Q: The target is the double-stranded RNA-binding domain (DRBM) of Ribonuclease 3 from Corynebacterium glutamicum: DWKTTLQEELAQRKRPMAEYSATSVGPDHDLVFTAIVTLEGEEMGRGEGPNKKLAEQEAAHQAFRKLRE

The starting nanobody, numbered sequentially like the target: QVQLVESGGGSVQAGGSLRLSCAASGYTYSIAYMGWFRQAPGKEREGVAALPKVSGRTYYADSVKGRFTVSLDNAKNTVYLQMNSLKPEDTALYYCAANVFERVGPYTYEPYDYWGQGTQVTVSA

This is the structural model for those sequences.
């Protein structure tokens, strides 16, 4: 949901799409994901979660808040 | 690039404790997580413990839960492994590792692993 919200905000501002990268550690039943979101090559948000989707959503949430500051 | 320097290894009797340290230097801003792996003679390298650079969940191998504690001092970019109740089967070369988001294109980042040279831990019966 926050990924969609961020993308809509970027489109309204006529900025390029956000890019995401994620990595994880741990066994399959206990993974810890870390994700970043970059806007035009600059890290604007970072998130963590039990899966890639949740980590990326948290990263997007942070980026959205940073854009609105 | 990131450089990793381990310290704190050594010999100890079973039941003892050791504390490993690993200092990261270089471009540490983009570290995703830091952690510890180990490799015993004749065995494959295995994960021991790790945590994200930003405060969050830690990972521990089942064989060390309750005995080992990983922690991170963000101000010093240093990860620690407190090893208590050591057993002979914990004998191994312990490696510090860092996973780093590196720029690979104008807007694209990919994760990369960096490794220390290792520090020996020997636990005698």
């Amino acid at each position: 949901d926050w990924k969609t919200t961020l993308q809509e905000e970027l489109a309204q501002r006529k900025r390029p799409m956000a890019e995401y990268s994620a990595t994880s550690v741990g066994p399959d039943h206990d993974l810890v994901f870390t994700a970043i979101v970059t806007l035009e090559g600059e890290e604007m948000g970072r998130g963590e979660g039990p899966n890639k989707k949740l980590a990326e959503q948290e990263a997007a949430h942070q980026a959205f808040r940073k854009l609105r500051e | 690039q990131v450089q990793l320097v381990e310290s704190g290894g050594g010999s100890v009797q079973a039941g003892g404790s050791l504390r490993l340290s690993c200092a990261a230097s270089g471009y540490t801003y983009s570290i995703a997580y830091m952690g510890w792996f180990r490799q015993a003679p004749g065995k494959e390298r295995e994960g021991v413990a790790a945590l994200p650079k930003v405060s969050g969940r830690t990972y521990y191998a089942d064989s060390v839960k309750g005995r080992f504690t990983v922690s991170l001092d963000n101000a010093k970019n240093t990860v620690y492994l407190q090893m208590n109740s050591l057993k002979p089967e914990d004998t191994a070369l312990y490696y510090c590792a860092a996973n780093v988001f590196e720029r690979v294109g104008p807007y694209t980042y990919e994760p990369y692993d960096y490794w220390g040279q290792g520090t020996q831990v020997t636990v005698s019966a």

A: All structures and outcomes here are computer predictions, and no binding has been measured.

Q: In the first round, is the p.Phe101Met variant predicted to bind less or more avidly than the starting design, our template?

A: Far less avidly. The binder's Phe101, in CDR3, rests across two target strands, touching Ser21, Ala22, Thr23, Thr34, Ala35 and Ile36. With methionine, no reliable complex emerges. A flexible chain probably cannot cover this patch as a flat ring does.

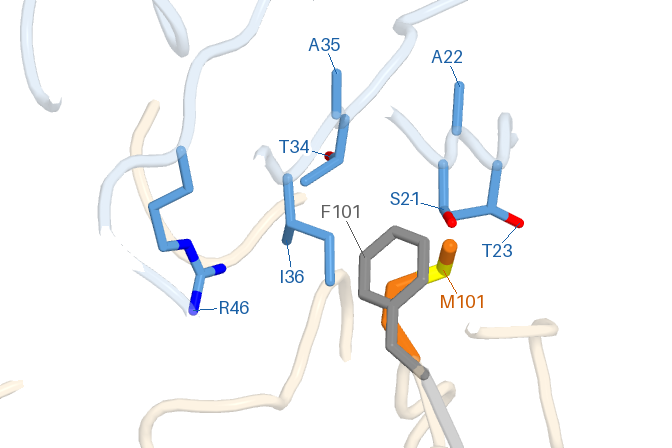
p.Phe101Met near target Ser21, Thr23, Thr34 and Ile36, with the old side chain gray, the new one orange and target residues blue. Here and below, any dashes link polar atoms that lie close in one sampled model; the text counts only contacts that most of the models share.

Q: Would p.Ser30Asp with p.Ala32Ser leave predicted binding unaffected?

A: No, it would drop sharply. In CDR1, Ser30 only grazes the target's Arg46. Asp30 gains a backbone hydrogen bond there but sits near the like-charged target Glu43. Ser32 loses alanine's packing on target Thr34, and the binder's Tyr33 and Asn99 let go of target Thr23. Either mutation could be responsible.

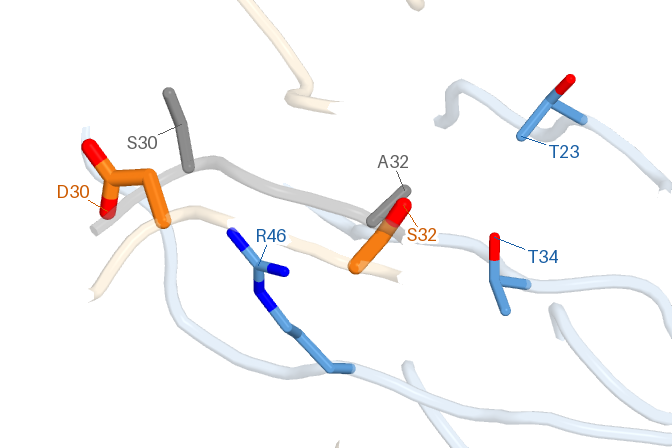
p.Ser30Asp and p.Ala32Ser near target Thr23, Thr34 and Arg46.

Q: If p.Gly56Arg were made, would modelled binding suffer?

A: No, it would hold about steady. Gly56, in CDR2, just brushes the target's Glu48, and arginine finds no lasting partner despite that nearby acid. The template stays.

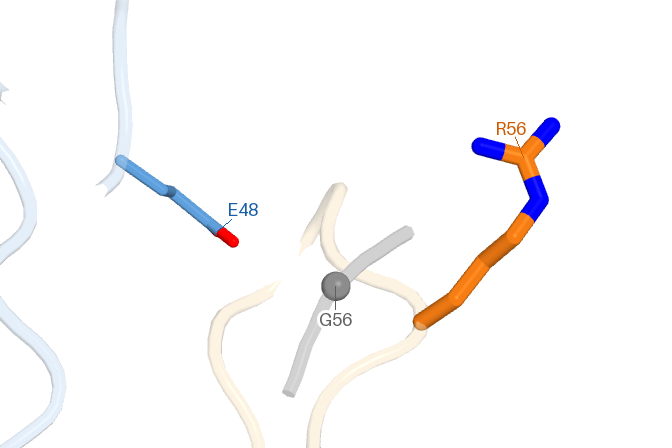
p.Gly56Arg near target Glu48.

Q: Would a variant with p.Ala32Glu and p.Pro106Ser be preferred for engaging the target?

A: No, the template is predicted to bind far better, and the variant has no dependable pose. Ala32 sits against target Thr34, while CDR3's Pro106 hardly reaches target Gly41. Glutamate may crowd the first site, or losing proline may loosen the loop.

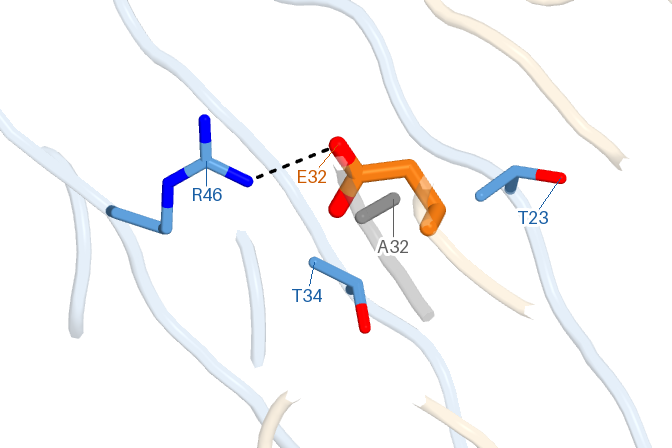
p.Ala32Glu near target Thr23, Thr34 and Arg46.

Q: Does the nanobody bind better with p.Phe101Asn?

A: No, much worse in the prediction, with no convincing complex. A small polar amide presumably cannot replace the ring's broad contact with the two target strands.

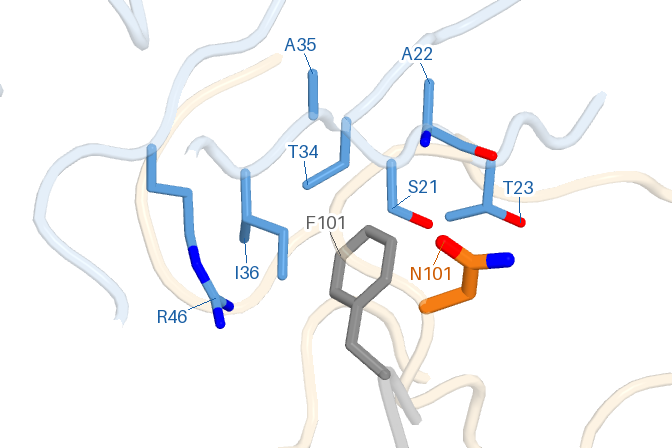
p.Phe101Asn, laid onto the template's pose, near target Ser21, Thr23, Thr34 and Ile36.

Q: Say we engineered in p.Phe101Val. Gain, loss, or no real change?

A: A large predicted loss, again without a trustworthy pose. Valine is hydrophobic but probably too short to span the patch from target Ser21 to Ile36.

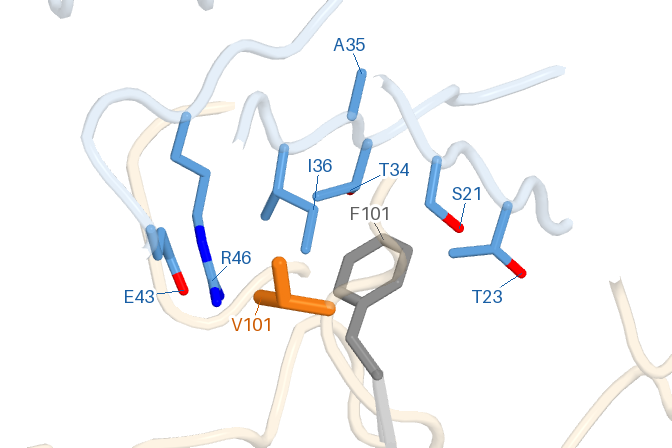
p.Phe101Val, laid onto the template's pose, near target Ser21, Thr23, Thr34 and Ile36.

Q: With p.Ala32Asp and p.Gly56Gln, is binding expected to be less or more avid?

A: Far less avid. Asp32 keeps alanine's contact with target Thr34 and adds a hydrogen bond, while Gln56 holds nothing steadily. The binder's Ser55 and Tyr59 gain hydrogen bonds to target Glu48, but its Tyr33 leaves target Thr23, and its Arg57 loses target Val32 and a salt bridge to Asp30. The new bonds apparently do not make up for that rearrangement.

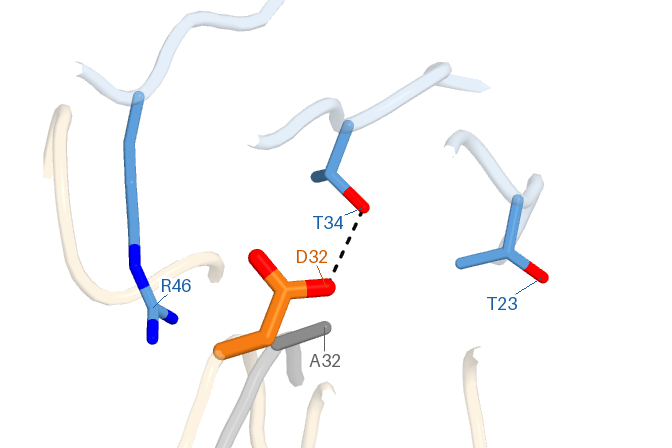
p.Ala32Asp near target Thr23, Thr34 and Arg46.

Q: Is it true that p.Phe101Tyr would leave binding unaffected?

A: No, predicted binding falls steeply. Tyrosine keeps most of phenylalanine's contacts and hydrogen-bonds to the target backbone at Thr34 and Ala35. However, both it and the binder's Ala32 stop packing against Thr34. The site seems to fit a plain phenyl ring so closely that even a hydroxyl disturbs it.

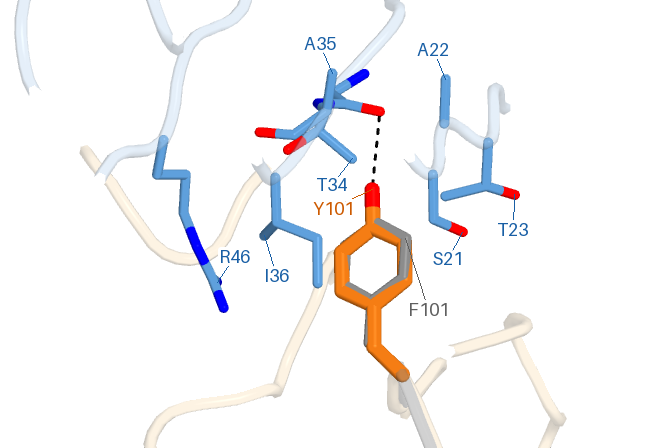
p.Phe101Tyr near target Ser21, Thr23, Thr34 and Ala35.

Q: Would binding suffer with p.Tyr33Phe?

A: Yes, the prediction is plainly worse. Tyr33, in CDR1, lies against target Thr23 and Val25. Phenylalanine keeps both and adds Ser24, so the contacts do not explain the loss.

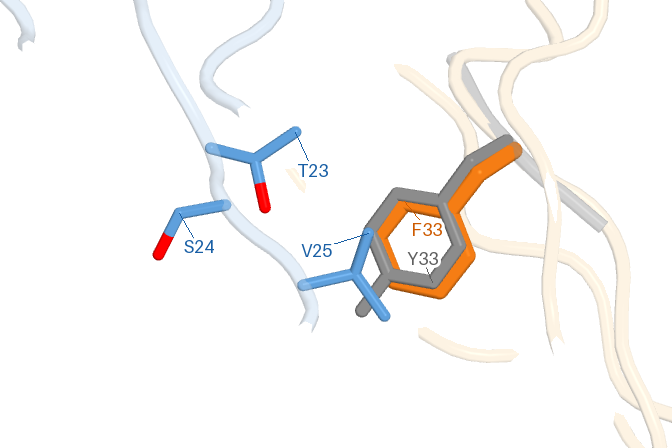
p.Tyr33Phe near target Thr23, Ser24 and Val25.

Q: Would p.Tyr59Phe with p.Arg103Val be preferred over the template?

A: No, the template is expected to bind better. In CDR2, Tyr59 touches the target's loop residues Gly26 and Pro27, and phenylalanine adds Val25 and Val32. In CDR3, valine gives up Arg103's hydrogen bond to the target's Gly41 backbone, and the binder's Ala50 also leaves target Val25. The lost bond is a plausible cause, but the two mutations cannot be separated.

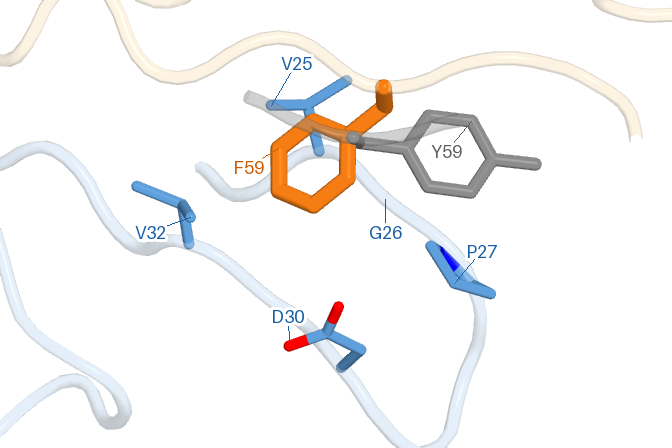
p.Tyr59Phe near target Val25, Gly26, Pro27 and Val32.

Q: Does the nanobody bind better with p.Gly56Ser and p.Tyr59Leu?

A: Yes, predicted binding is better, and this becomes the template. Ser56 makes no stable target contact. Leu59 keeps target Gly26 and trades Pro27 for Val25 and Val32, a natural match for an aliphatic side chain. That suggests leucine matters more, though neither mutation is tested alone.

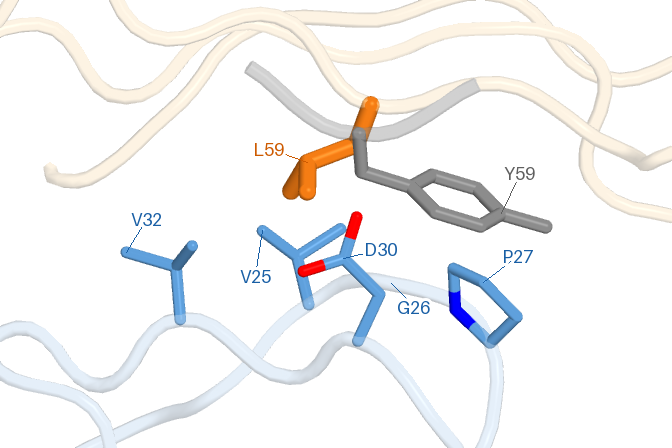
p.Tyr59Leu near target Val25, Gly26, Pro27 and Val32.

Q: Say we now introduced p.Leu59Thr. Gain, loss, or no real change?

A: A predicted gain, so the template now carries Ser56 and Thr59. Threonine retains leucine's packing on target Val25, Gly26 and Val32, and hydrogen-bonds to both the backbone and side chain of target Asp30. The binder's Arg57 loses its salt bridge to Asp30, while framework Asp62 gains a hydrogen bond to target His29. A methyl and a hydroxyl seem well suited to this border between valines and a polar loop.

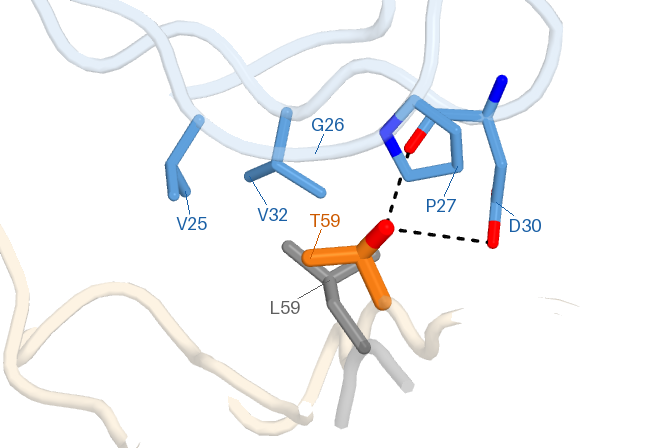
p.Leu59Thr near target Val25, Gly26, Asp30 and Val32.

Q: Is a variant with p.Pro52Glu and p.Val54Pro expected to bind less or more avidly?

A: Much less avidly, with no credible pose. In CDR2, Pro52 leans on target Val32 and Glu48, and Val54 on target Arg46. Glutamate could be repelled by Glu48, and moving the proline could reshape the loop.

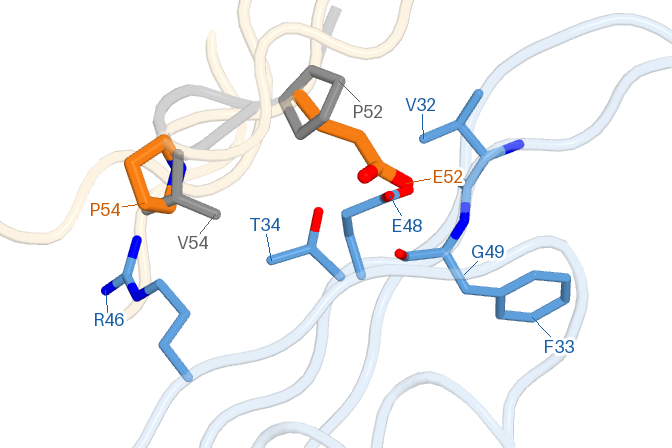
p.Pro52Glu and p.Val54Pro, laid onto the template's pose, near target Val32, Arg46 and Glu48.

Q: Would p.Phe101Ile leave binding unchanged?

A: No, modelled binding drops heavily, and the placement becomes uncertain. Isoleucine is bulkier than valine, but its branched shape probably still cannot lie across both target strands like the ring.

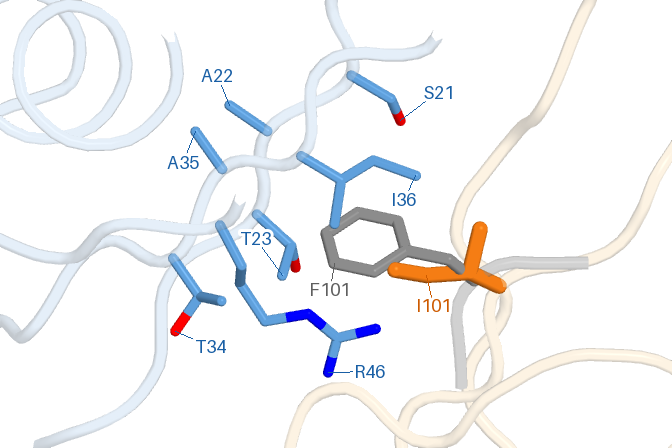
p.Phe101Ile near target Ser21, Thr23, Thr34 and Ile36.

Q: If p.Ser30Gly and p.Tyr33Glu were made, would binding suffer?

A: Yes, severely in the prediction, which finds no reliable complex. Ser30 has little contact to lose, whereas glutamate replaces a ring on target Thr23 and Val25 with a charge. That is the likelier cause, although glycine might also loosen CDR1.

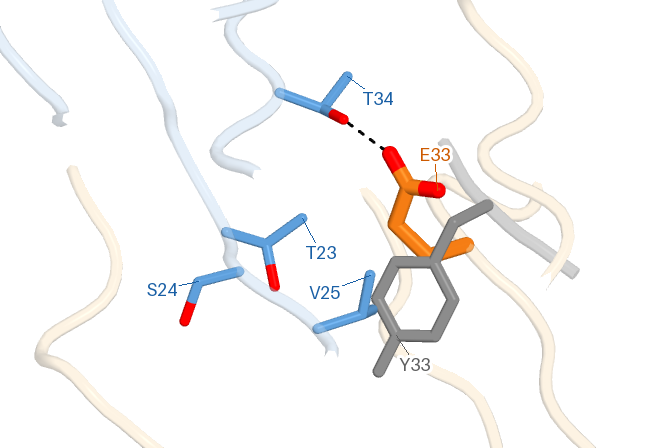
p.Tyr33Glu near target Thr23, Ser24, Val25 and Thr34.

Q: Would the p.Pro111Leu variant be preferred?

A: No, the template is predicted to bind far better. Pro111, in CDR3, sits against target Thr23, and with leucine no clear pose forms. Proline may brace the loop, or leucine may be too bulky there.

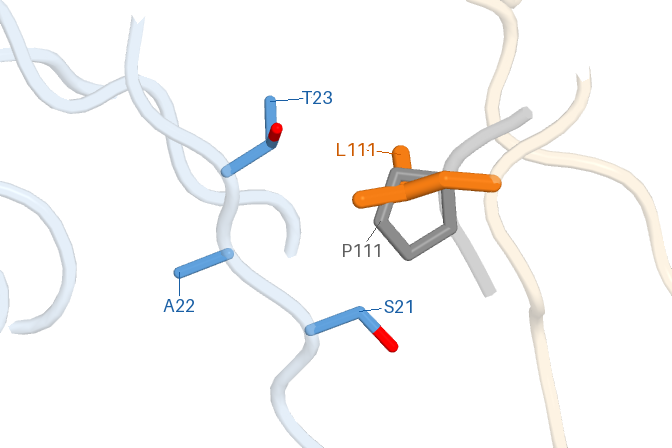
p.Pro111Leu near target Ser21, Ala22 and Thr23.

Q: Does the current template bind better with p.Tyr33Phe?

A: No, it is again predicted to be worse. Beyond tyrosine's partners, Thr23 and Val25, the new ring reaches the target's Ser24, Val32, Phe33 and Thr34. The extra contact brings no benefit, and why the hydroxyl helps remains unexplained.

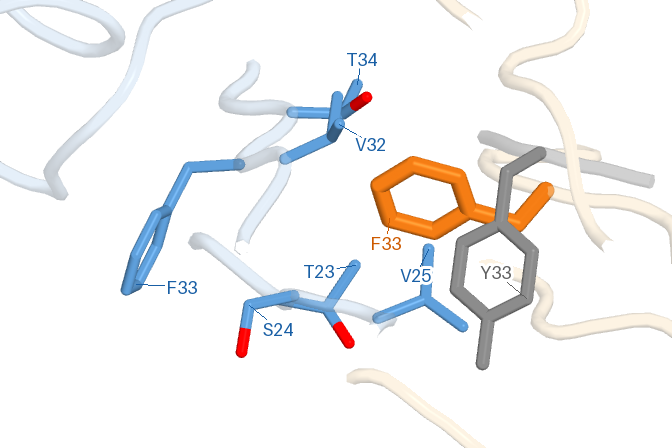
p.Tyr33Phe near target Thr23, Val25, Val32 and Thr34.

Q: Which design comes out best overall?

A: The one carrying p.Gly56Ser and p.Tyr59Thr, which has a confidently modelled interface and better predicted binding than the start: QVQLVESGGGSVQAGGSLRLSCAASGYTYSIAYMGWFRQAPGKEREGVAALPKVSSRTTYADSVKGRFTVSLDNAKNTVYLQMNSLKPEDTALYYCAANVFERVGPYTYEPYDYWGQGTQVTVSA

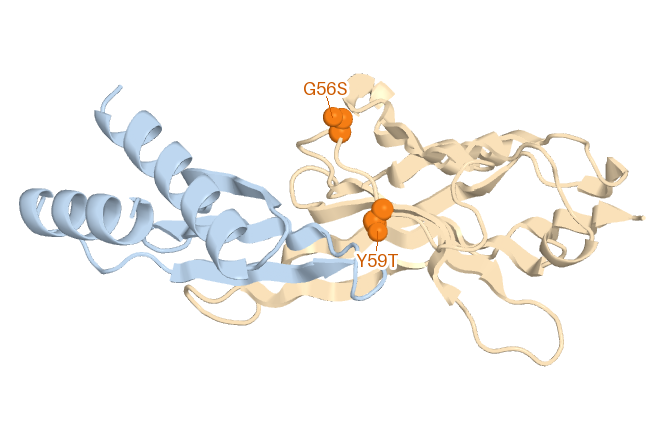
The final complex, with the target pale blue, the binder pale orange and the side chains changed from the start as orange spheres.

Q: What does this target want from a binder?

A: The predictions favor close packing across its strands. The binder's position 101 needs phenylalanine, since methionine, asparagine, valine, isoleucine and even tyrosine all fare far worse. Tyr33 is favored over target Thr23 and Val25, and Pro111 beside Thr23. Position 59 does best with threonine, which packs against the target's valines while hydrogen-bonding to its Asp30. Position 56 appears tolerant.

Around that core, the best model has binder Asn99 hydrogen-bonded to target Thr23, binder Arg103 and Tyr109 to the target's Gly41 backbone, and salt bridges from binder Arg57 and Lys65 to target Glu48 and Asp30, respectively. None of these is tested alone.

The predictions discourage acidic residues at binder positions 30, 32, 33 and 52, and favor keeping Ala32 small and nonpolar, though that evidence comes from paired mutations. They also warn against chasing extra contacts, since several variants add packing or hydrogen bonds and still fare worse.